Q: What is the starting design, and how does it sit on its target, a DUF2196 domain-containing protein from Halobacteria?

Target sequence: MSADRPTREELRRGMAVEIEQTNAENADEADPIQGNIAKILSEEHTEPGGVKVELESGITGRVKSVVPE

Starting minibinder, 76 residues: SNSMKAERARRQRQYRIAAEWFIKNVMGMDVSGFDLEKNRKKVLKKLDRFVKDGEVKEEGAGKIFKAIEEIAKENQ

The predicted pose of the binder on its target:
């Protein structure tokens, strides 16, 4: 399951990604949001639910996928 | 410069995307009819909750709110 999501080493600042919110009470069942990575927050190679990032908008969440260029 | 204008435009699109996402997914409302005057307190409360829970940094929340204001203004 975790091997299906991008790893920390596959992500770079500026990449277009889709992320999911981490707190279900705030945005449960929410659509993934697209944005460009401003900062990679996770320190581990993989994490449950994906690597945590901050988008250029300031929104944080866990990467679901890299958006193809 | 042109590159700084392009970078600023990209960031503005990101704030707009986040604002539309917020209206649809957090407020549970249609973007095209969104009325900020009626929903201002609720928007601010939910954005503040996002900041406190680490879902968005404070500066980003402010920019997203500005984008929500612009969306609501366009609906008038």
């Amino acid at each position: 399951m975790s091997a299906d999501r991008p790893t920390r080493e596959e992500l770079r600042r500026g990449m277009a990604v889709e992320i999911e919110q981490t707190n279900a009470e705030n945005a449960d069942e929410a659509d993934p949001i697209q944005g460009n990575i401003a900062k990679i927050l996770s320190e581990e190679h993989t994490e449950p639910g994906g690597v945590k990032v901050e988008l250029e908008s300031g929104i944080t969440g866990r990467v679901k996928s890299v958006v193809p260029e | 410069s042109n590159s700084m204008k392009a970078e600023r435009a990209r960031r503005q699109r990101q704030y707009r995307i986040a604002a539309e996402w917020f209206i649809k997914n957090v407020m549970g409302m249609d973007v095209s009819g969104f009325d900020l005057e009626k929903n201002r307190k609720k928007v601010l409360k939910k954005l503040d909750r996002f900041v406190k829970d680490g879902e968005v940094k404070e500066e980003g929340a402010g920019k997203i709110f500005k984008a929500i204001e612009e969306i609501a203004k366009e609906n008038q």

A: Every complex here is a computed model, and every binding outcome is a prediction, not a measurement. The binder's helix 1 lays W21 against target Q21, A27, A30 and I33, while helix 2 meets target N23, E25 and N26. The following loop pairs its backbone with target strand residues G58 and T60. Binder A18, V56 and helix 3's I64 gather around target I59.

Q: That design is the incumbent. In helix 1, Q14 touches target G35 and hydrogen-bonds to target N36, and A18 rests on target I59. Can I order Q14Y/A18I without worrying about losing binding?

A: No, predicted binding drops sharply. No reliable pose emerges, so crowding by the larger side chains is only a guess.

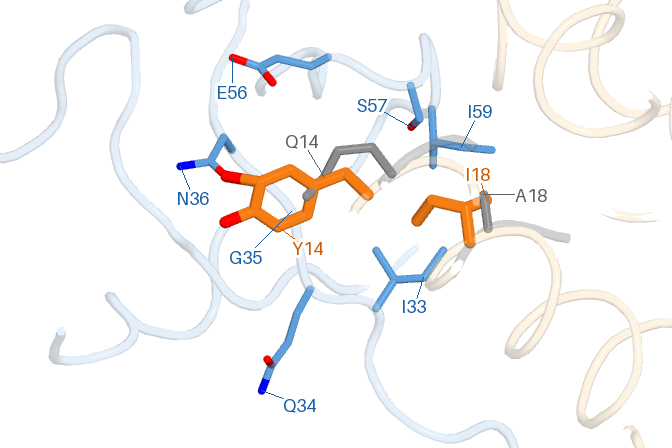
Q14Y/A18I near target G35, N36 and I59, with old side chains gray, new ones orange and target residues blue. Dashes in these pictures mark polar contacts in a single prediction; a bond that most other predictions lack is treated as absent in the text.

Q: Helix 1's R10 forms a salt bridge with target E56. Would R10M/A18S, which also changes that alanine, tighten or loosen the grip?

A: Loosen it greatly, by prediction, leaving the binder's placement uncertain. Methionine cannot form the bridge, and polar serine may suit target I59 poorly.

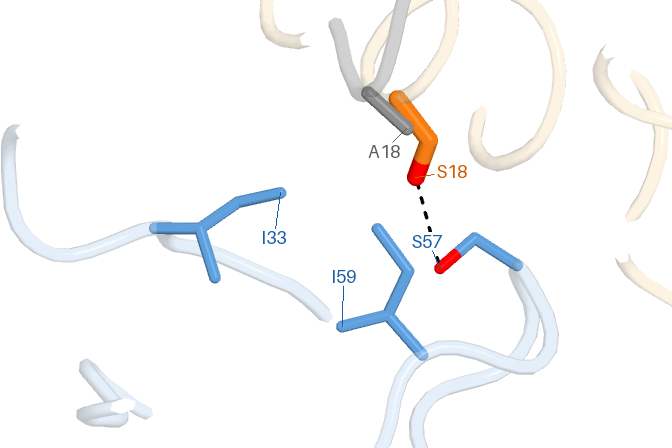
A18S near target I33, S57 and I59.

Q: Helix 1's Y15 leans on target S57, and the loop's E55 hydrogen-bonds to target T22, N23 and T60. Does Y15F/E55P lose affinity?

A: Yes, much predicted affinity is lost. F15 keeps its contact. P55 still touches target N23 and pairs with the target T60 backbone, but its other hydrogen bonds vanish. Removing the acid or stiffening the loop may be responsible.

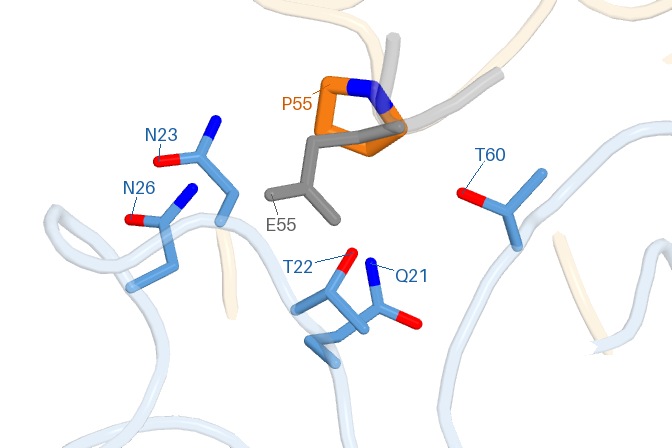
E55P near target T22, N23 and T60.

Q: Helix 2's R49 bridges to target E25. Sort Y15L/R49S, which again replaces the tyrosine, into stronger binder, weaker binder or no change.

A: Weaker binder, as modelled. L15 still meets target S57, but S49 has no lasting partner. The missing charge pair may matter, as may the missing ring.

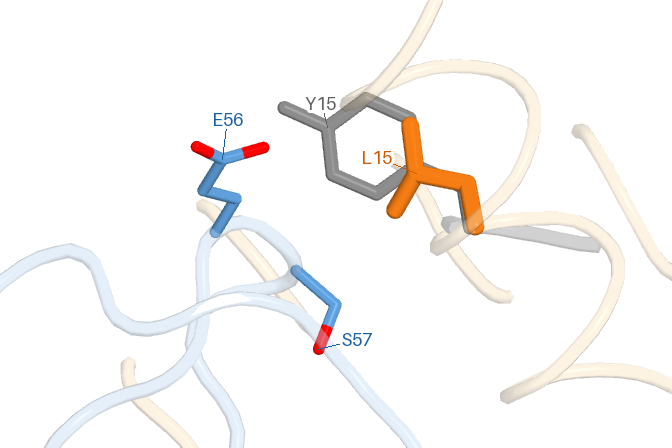
Y15L beside target E56 and S57.

Q: Helix 2's D53 hydrogen-bonds to target N23 and N26, while R10 holds target E56. True or false: R10K/D53H binds less tightly than the incumbent.

A: True, predicted binding is weaker. K10 keeps the salt bridge and adds contact with target N36, whereas H53 only grazes target N23. That suggests the aspartate's hydrogen bonds are missed.

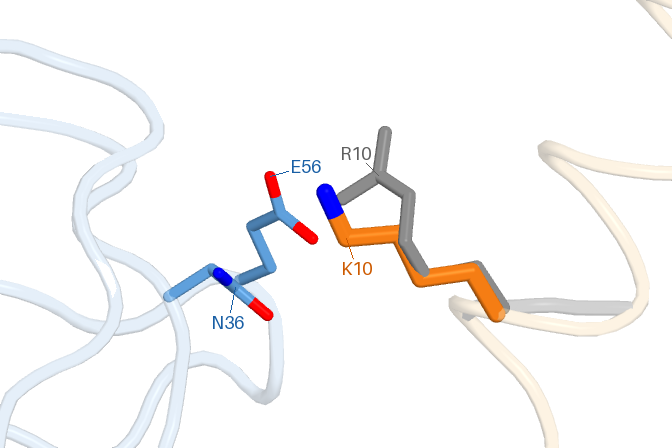
R10K beside target N36 and E56.

Q: Helix 1's N25 touches target A30 and bonds to the target D31 backbone. The loop's V56 covers target G58 and I59. Should N25R/V56S be considered a gain-of-binding variant?

A: No, it is predicted to lose heavily, with no dependable pose. Serine may strip nonpolar cover from target I59, and arginine may fit poorly.

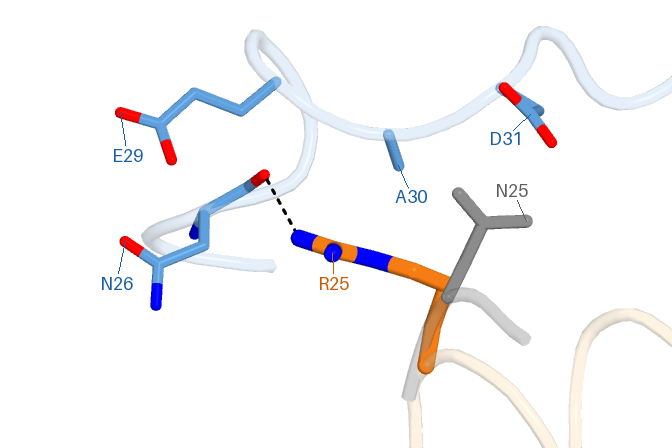
N25R near target A30 and D31.

Q: Helix 3's G60 just brushes target S57 and G58. Can I safely order D53M/G60Q, which also replaces the aspartate bonded to target N23 and N26?

A: No, binding is expected to drop. Q60 now sits against target S57 and G58, and M53 against target N23. The added packing apparently cannot replace the aspartate's hydrogen bonds.

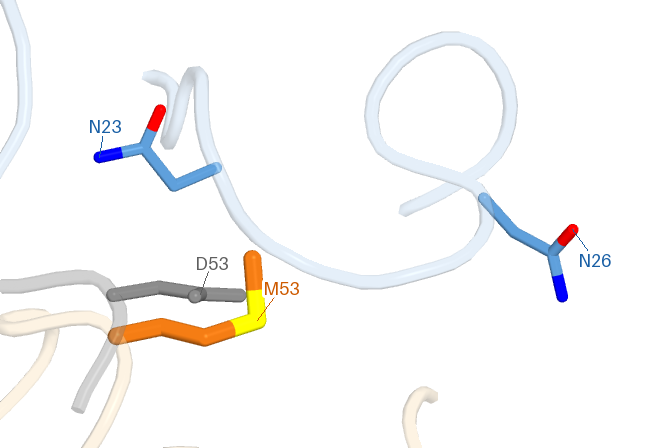
D53M beside target N23 and N26.

Q: Binder I64 touches target I59, and E55 bonds to target T22, N23 and T60. Would E55R/I64E tighten or loosen the grip?

A: Loosen it markedly in the model, which finds no convincing placement. Reversing the loop's charge and putting an acid beside a hydrophobic side chain are both plausible causes.

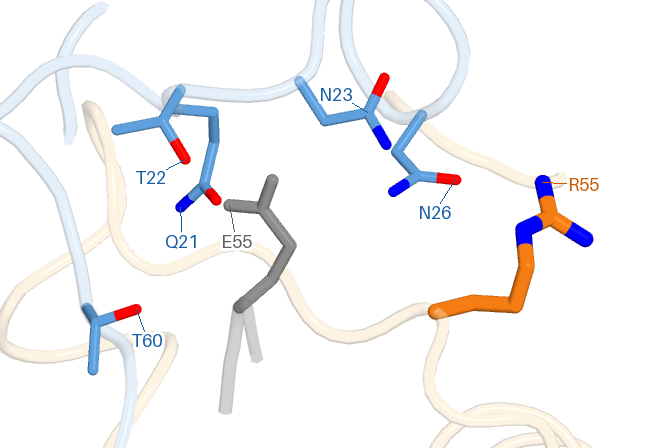
E55R laid onto the incumbent's pose, near target T22, N23 and T60.

Q: Does R10N/Q14H lose affinity? It changes the binder's partners for target E56, G35 and N36.

A: Yes, predicted affinity falls. H14 keeps a hydrogen bond to target N36 and also touches target E56 and S57, but N10 scarcely reaches target E56. Asparagine may be too short.

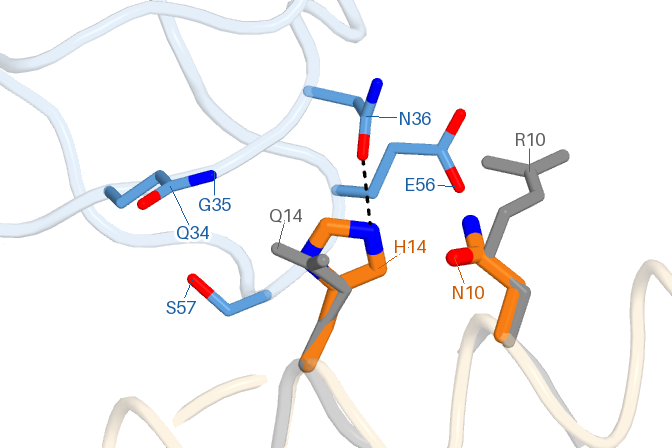
R10N/Q14H near target N36, E56 and S57.

Q: True or false: R10E/E55Q, replacing the arginine at target E56 and the glutamate at target T22, binds less tightly.

A: True, far less tightly by prediction. E10 bonds to target N36 but lies near target E56, where like charges probably repel. Neutral Q55 keeps only its target N23 packing and backbone pairing with target T60. Either swap could contribute.

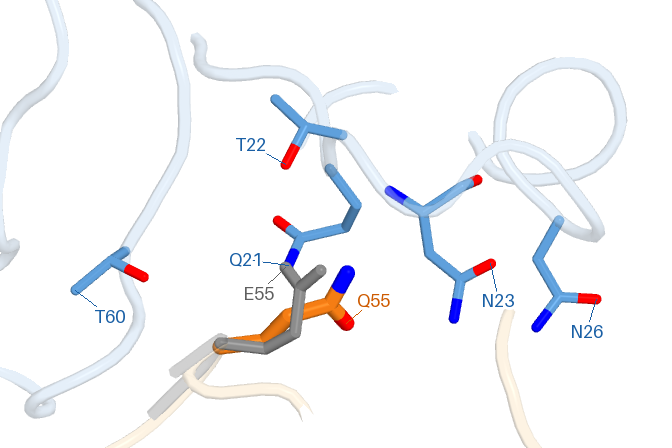
E55Q near target T22, N23 and T60.

Q: Besides its broad packing, binder W21 bonds to the target D31 backbone. Is W21N/E55H, which also changes the loop glutamate, stronger, weaker or unchanged?

A: Much weaker, as computed, and without a trustworthy pose. Asparagine probably cannot cover the surface that tryptophan does, though this step cannot separate that from losing the acid.

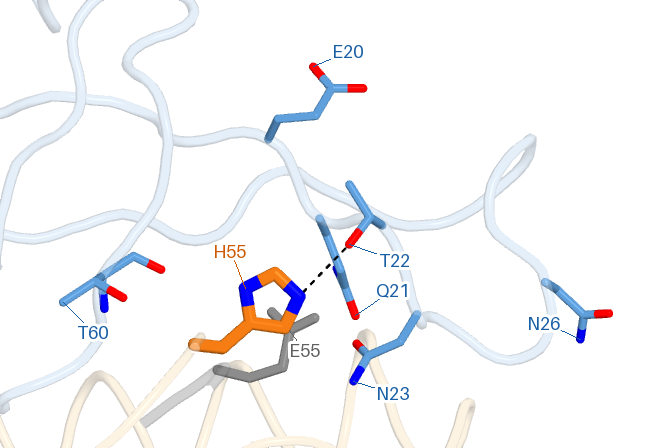
E55H near target Q21, T22, N23 and T60.

Q: Does A18T/E55L count as a gain of binding? It alters the alanine on target I59 and that same glutamate.

A: No, a large loss is predicted, and the docking is unresolved. Branched threonine may crowd target I59, while leucine offers no polar group to a polar patch.

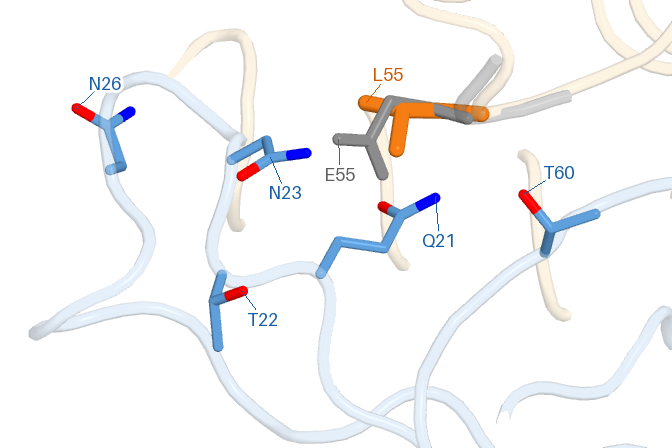
E55L near target T22, N23 and T60.

Q: Binder G33, in a loop, and K63, in helix 3, have no lasting target contacts. Can I order G33K/K63E without losing binding?

A: Yes, predicted binding holds steady, though the incumbent stays. Neither new residue engages the target, which probably explains the tie. Binder R49's bridge and W21's contacts with target A27 and A30 disappear, so these may be dispensable.

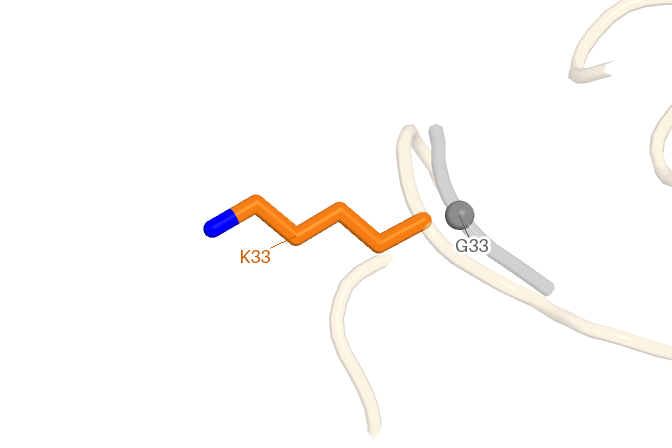
G33K, with no target residue close enough to draw.

Q: Helix 2's F50 rests on target N26, and V56 on target G58 and I59. Would F50N/V56K tighten or loosen the grip?

A: Loosen it severely, the prediction says, with no credible pose. Both swaps make nonpolar side chains polar, which may undo the packing.

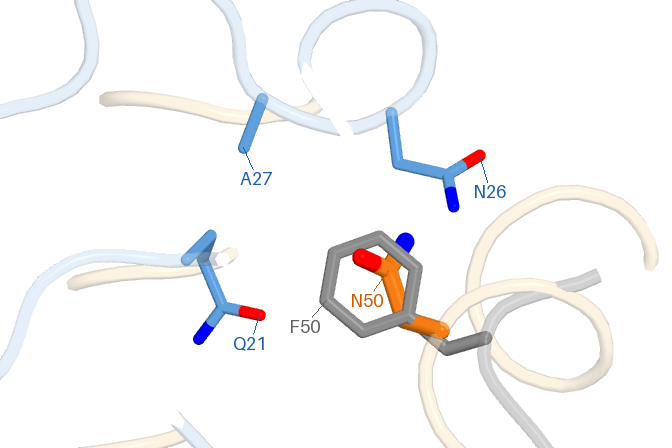
F50N laid onto the incumbent's pose, near target Q21, N26 and A27.

Q: Does R10Y/N25K lose affinity? The old residues bond to target E56 and the target D31 backbone, respectively.

A: Yes, computed affinity falls steeply. Y10 bonds to target N36 and merely lies against target E56. K25 trades its backbone bond for a salt bridge to target D31, while binder K24 loses its own bridge there. The new charge pair may simply displace an existing one.

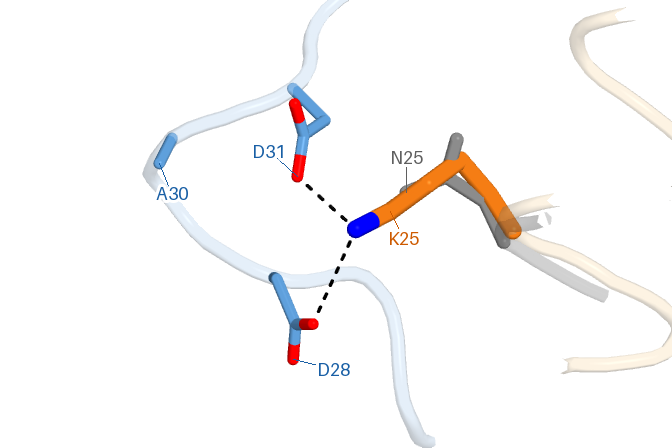
N25K near target D28, A30 and D31.

Q: In the binder's loop, V56 covers target G58 and I59, and K57 bridges to target E54 and pairs with the target G58 backbone. Sort V56L/K57S: stronger, weaker or no change?

A: Stronger, by prediction, and it becomes the incumbent. L56 covers the same residues, perhaps more fully. Binder S57 gives up the bridge but keeps the backbone bond, while binder G54 and E55 each lose a bond to target T60. The contacts alone don't explain the gain, and neither swap is isolated.

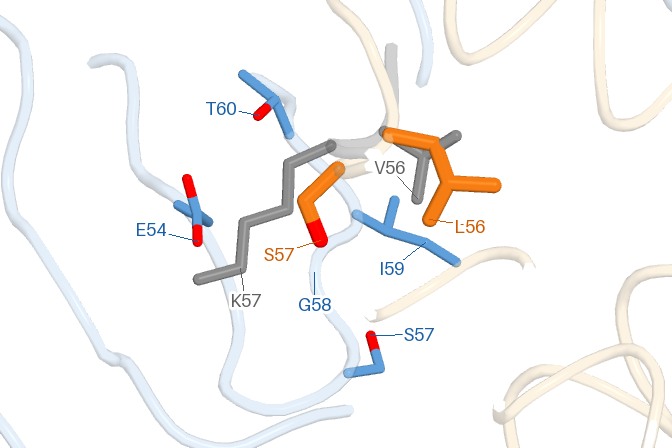
V56L/K57S near target E54, G58 and I59.

Q: With those swaps carried forward, Y15 still touches target S57 and R49 bridges to target E25. True or false: Y15Q/R49L binds less tightly than the incumbent.

A: True, in the model. Neither replacement keeps a stable target contact, so the cost plausibly comes from giving up the packing and the charge pair together.

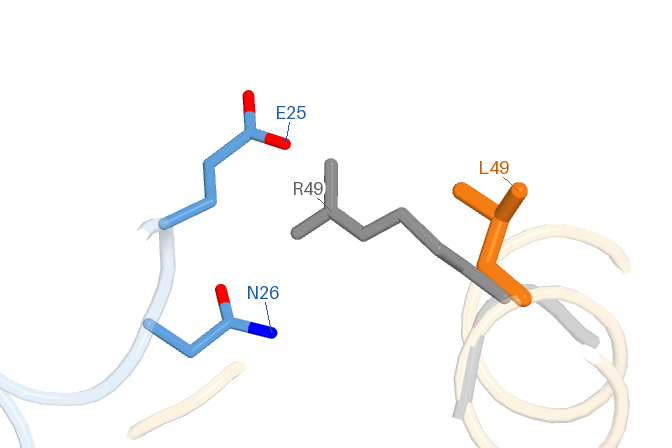
R49L beside target E25 and N26.

Q: Binder Q14 meets target G35 and N36, and the loop's G54 skims target T60. Should Q14F/G54Y be considered a gain-of-binding variant?

A: No, predicted binding is far weaker. F14 touches target N36, E56 and S57 without hydrogen bonds. Y54 bonds to the target T60 backbone and presses on target Q21, A24, I33 and I59. The pose shifts, suggesting that the rings make room by displacing the binder.

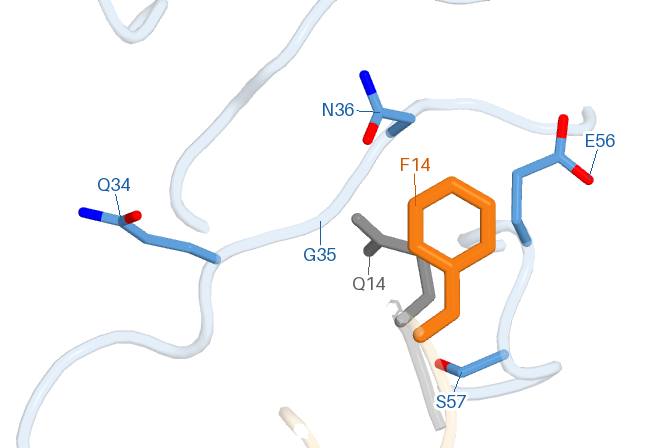
Q14F near target G35, N36, E56 and S57.

Q: In the incumbent, R10 touches target N36 and bridges to target E56, while E55 touches target N23 and bonds to target T22 and T60. Can I order R10H/E55D without worrying?

A: Yes, binding is predicted to improve, and this becomes the incumbent. H10 hydrogen-bonds to target E56. D55 leaves target T22 and N23 for target Q21, keeping the backbone pairing with target T60. A shorter acid may fit the loop better, but either swap could supply the gain.

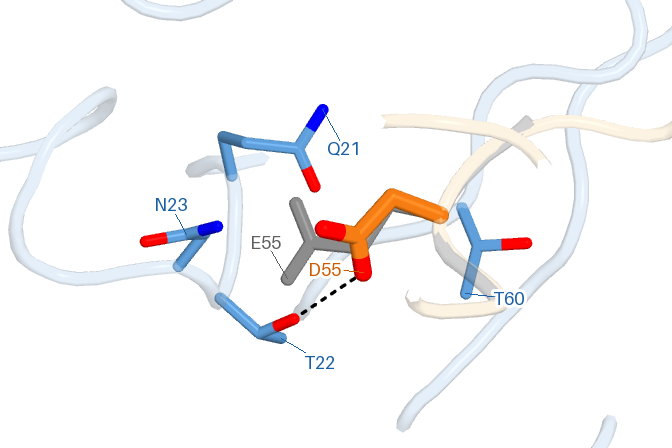
E55D near target Q21, T22, N23 and T60.

Q: Which design is best overall?

A: The one carrying R10H/E55D/V56L/K57S. It is predicted to bind far better than the start, with a confidently modelled interface.

Its sequence: SNSMKAERAHRQRQYRIAAEWFIKNVMGMDVSGFDLEKNRKKVLKKLDRFVKDGDLSEEGAGKIFKAIEEIAKENQ

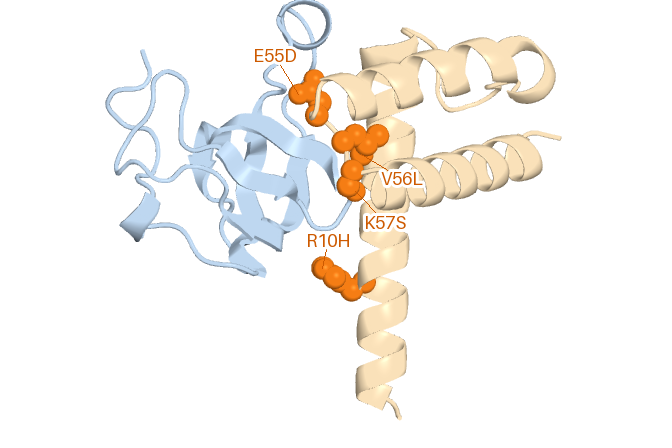
The final complex, with the target pale blue, the binder pale orange and side chains that differ from the start as orange spheres.

Q: What does this target want from a binder?

A: The predictions favor a loop whose positions 55 and 57 pair backbones with target T60 and G58, plus nonpolar cover for target I59 from binder W21, L56 and I64. They favor an acid at binder 55: every variant without one fares far worse, yet the bond to target T22 is dispensable. Serine suffices at binder 57.

Around that core, they favor binder H10 bonding to target E56, N25 to the target D31 backbone and D53 to target N23. Aromatic Y15 and F50 supply packing, while K24 and R49 pair with target D31 and E25.

They disfavor replacing the binder's small A18, putting large rings at 14 and 54, placing an acid at 10, or making 21, 50, 56 or 64 polar. Because the swaps all come in pairs, each single-position preference remains an inference.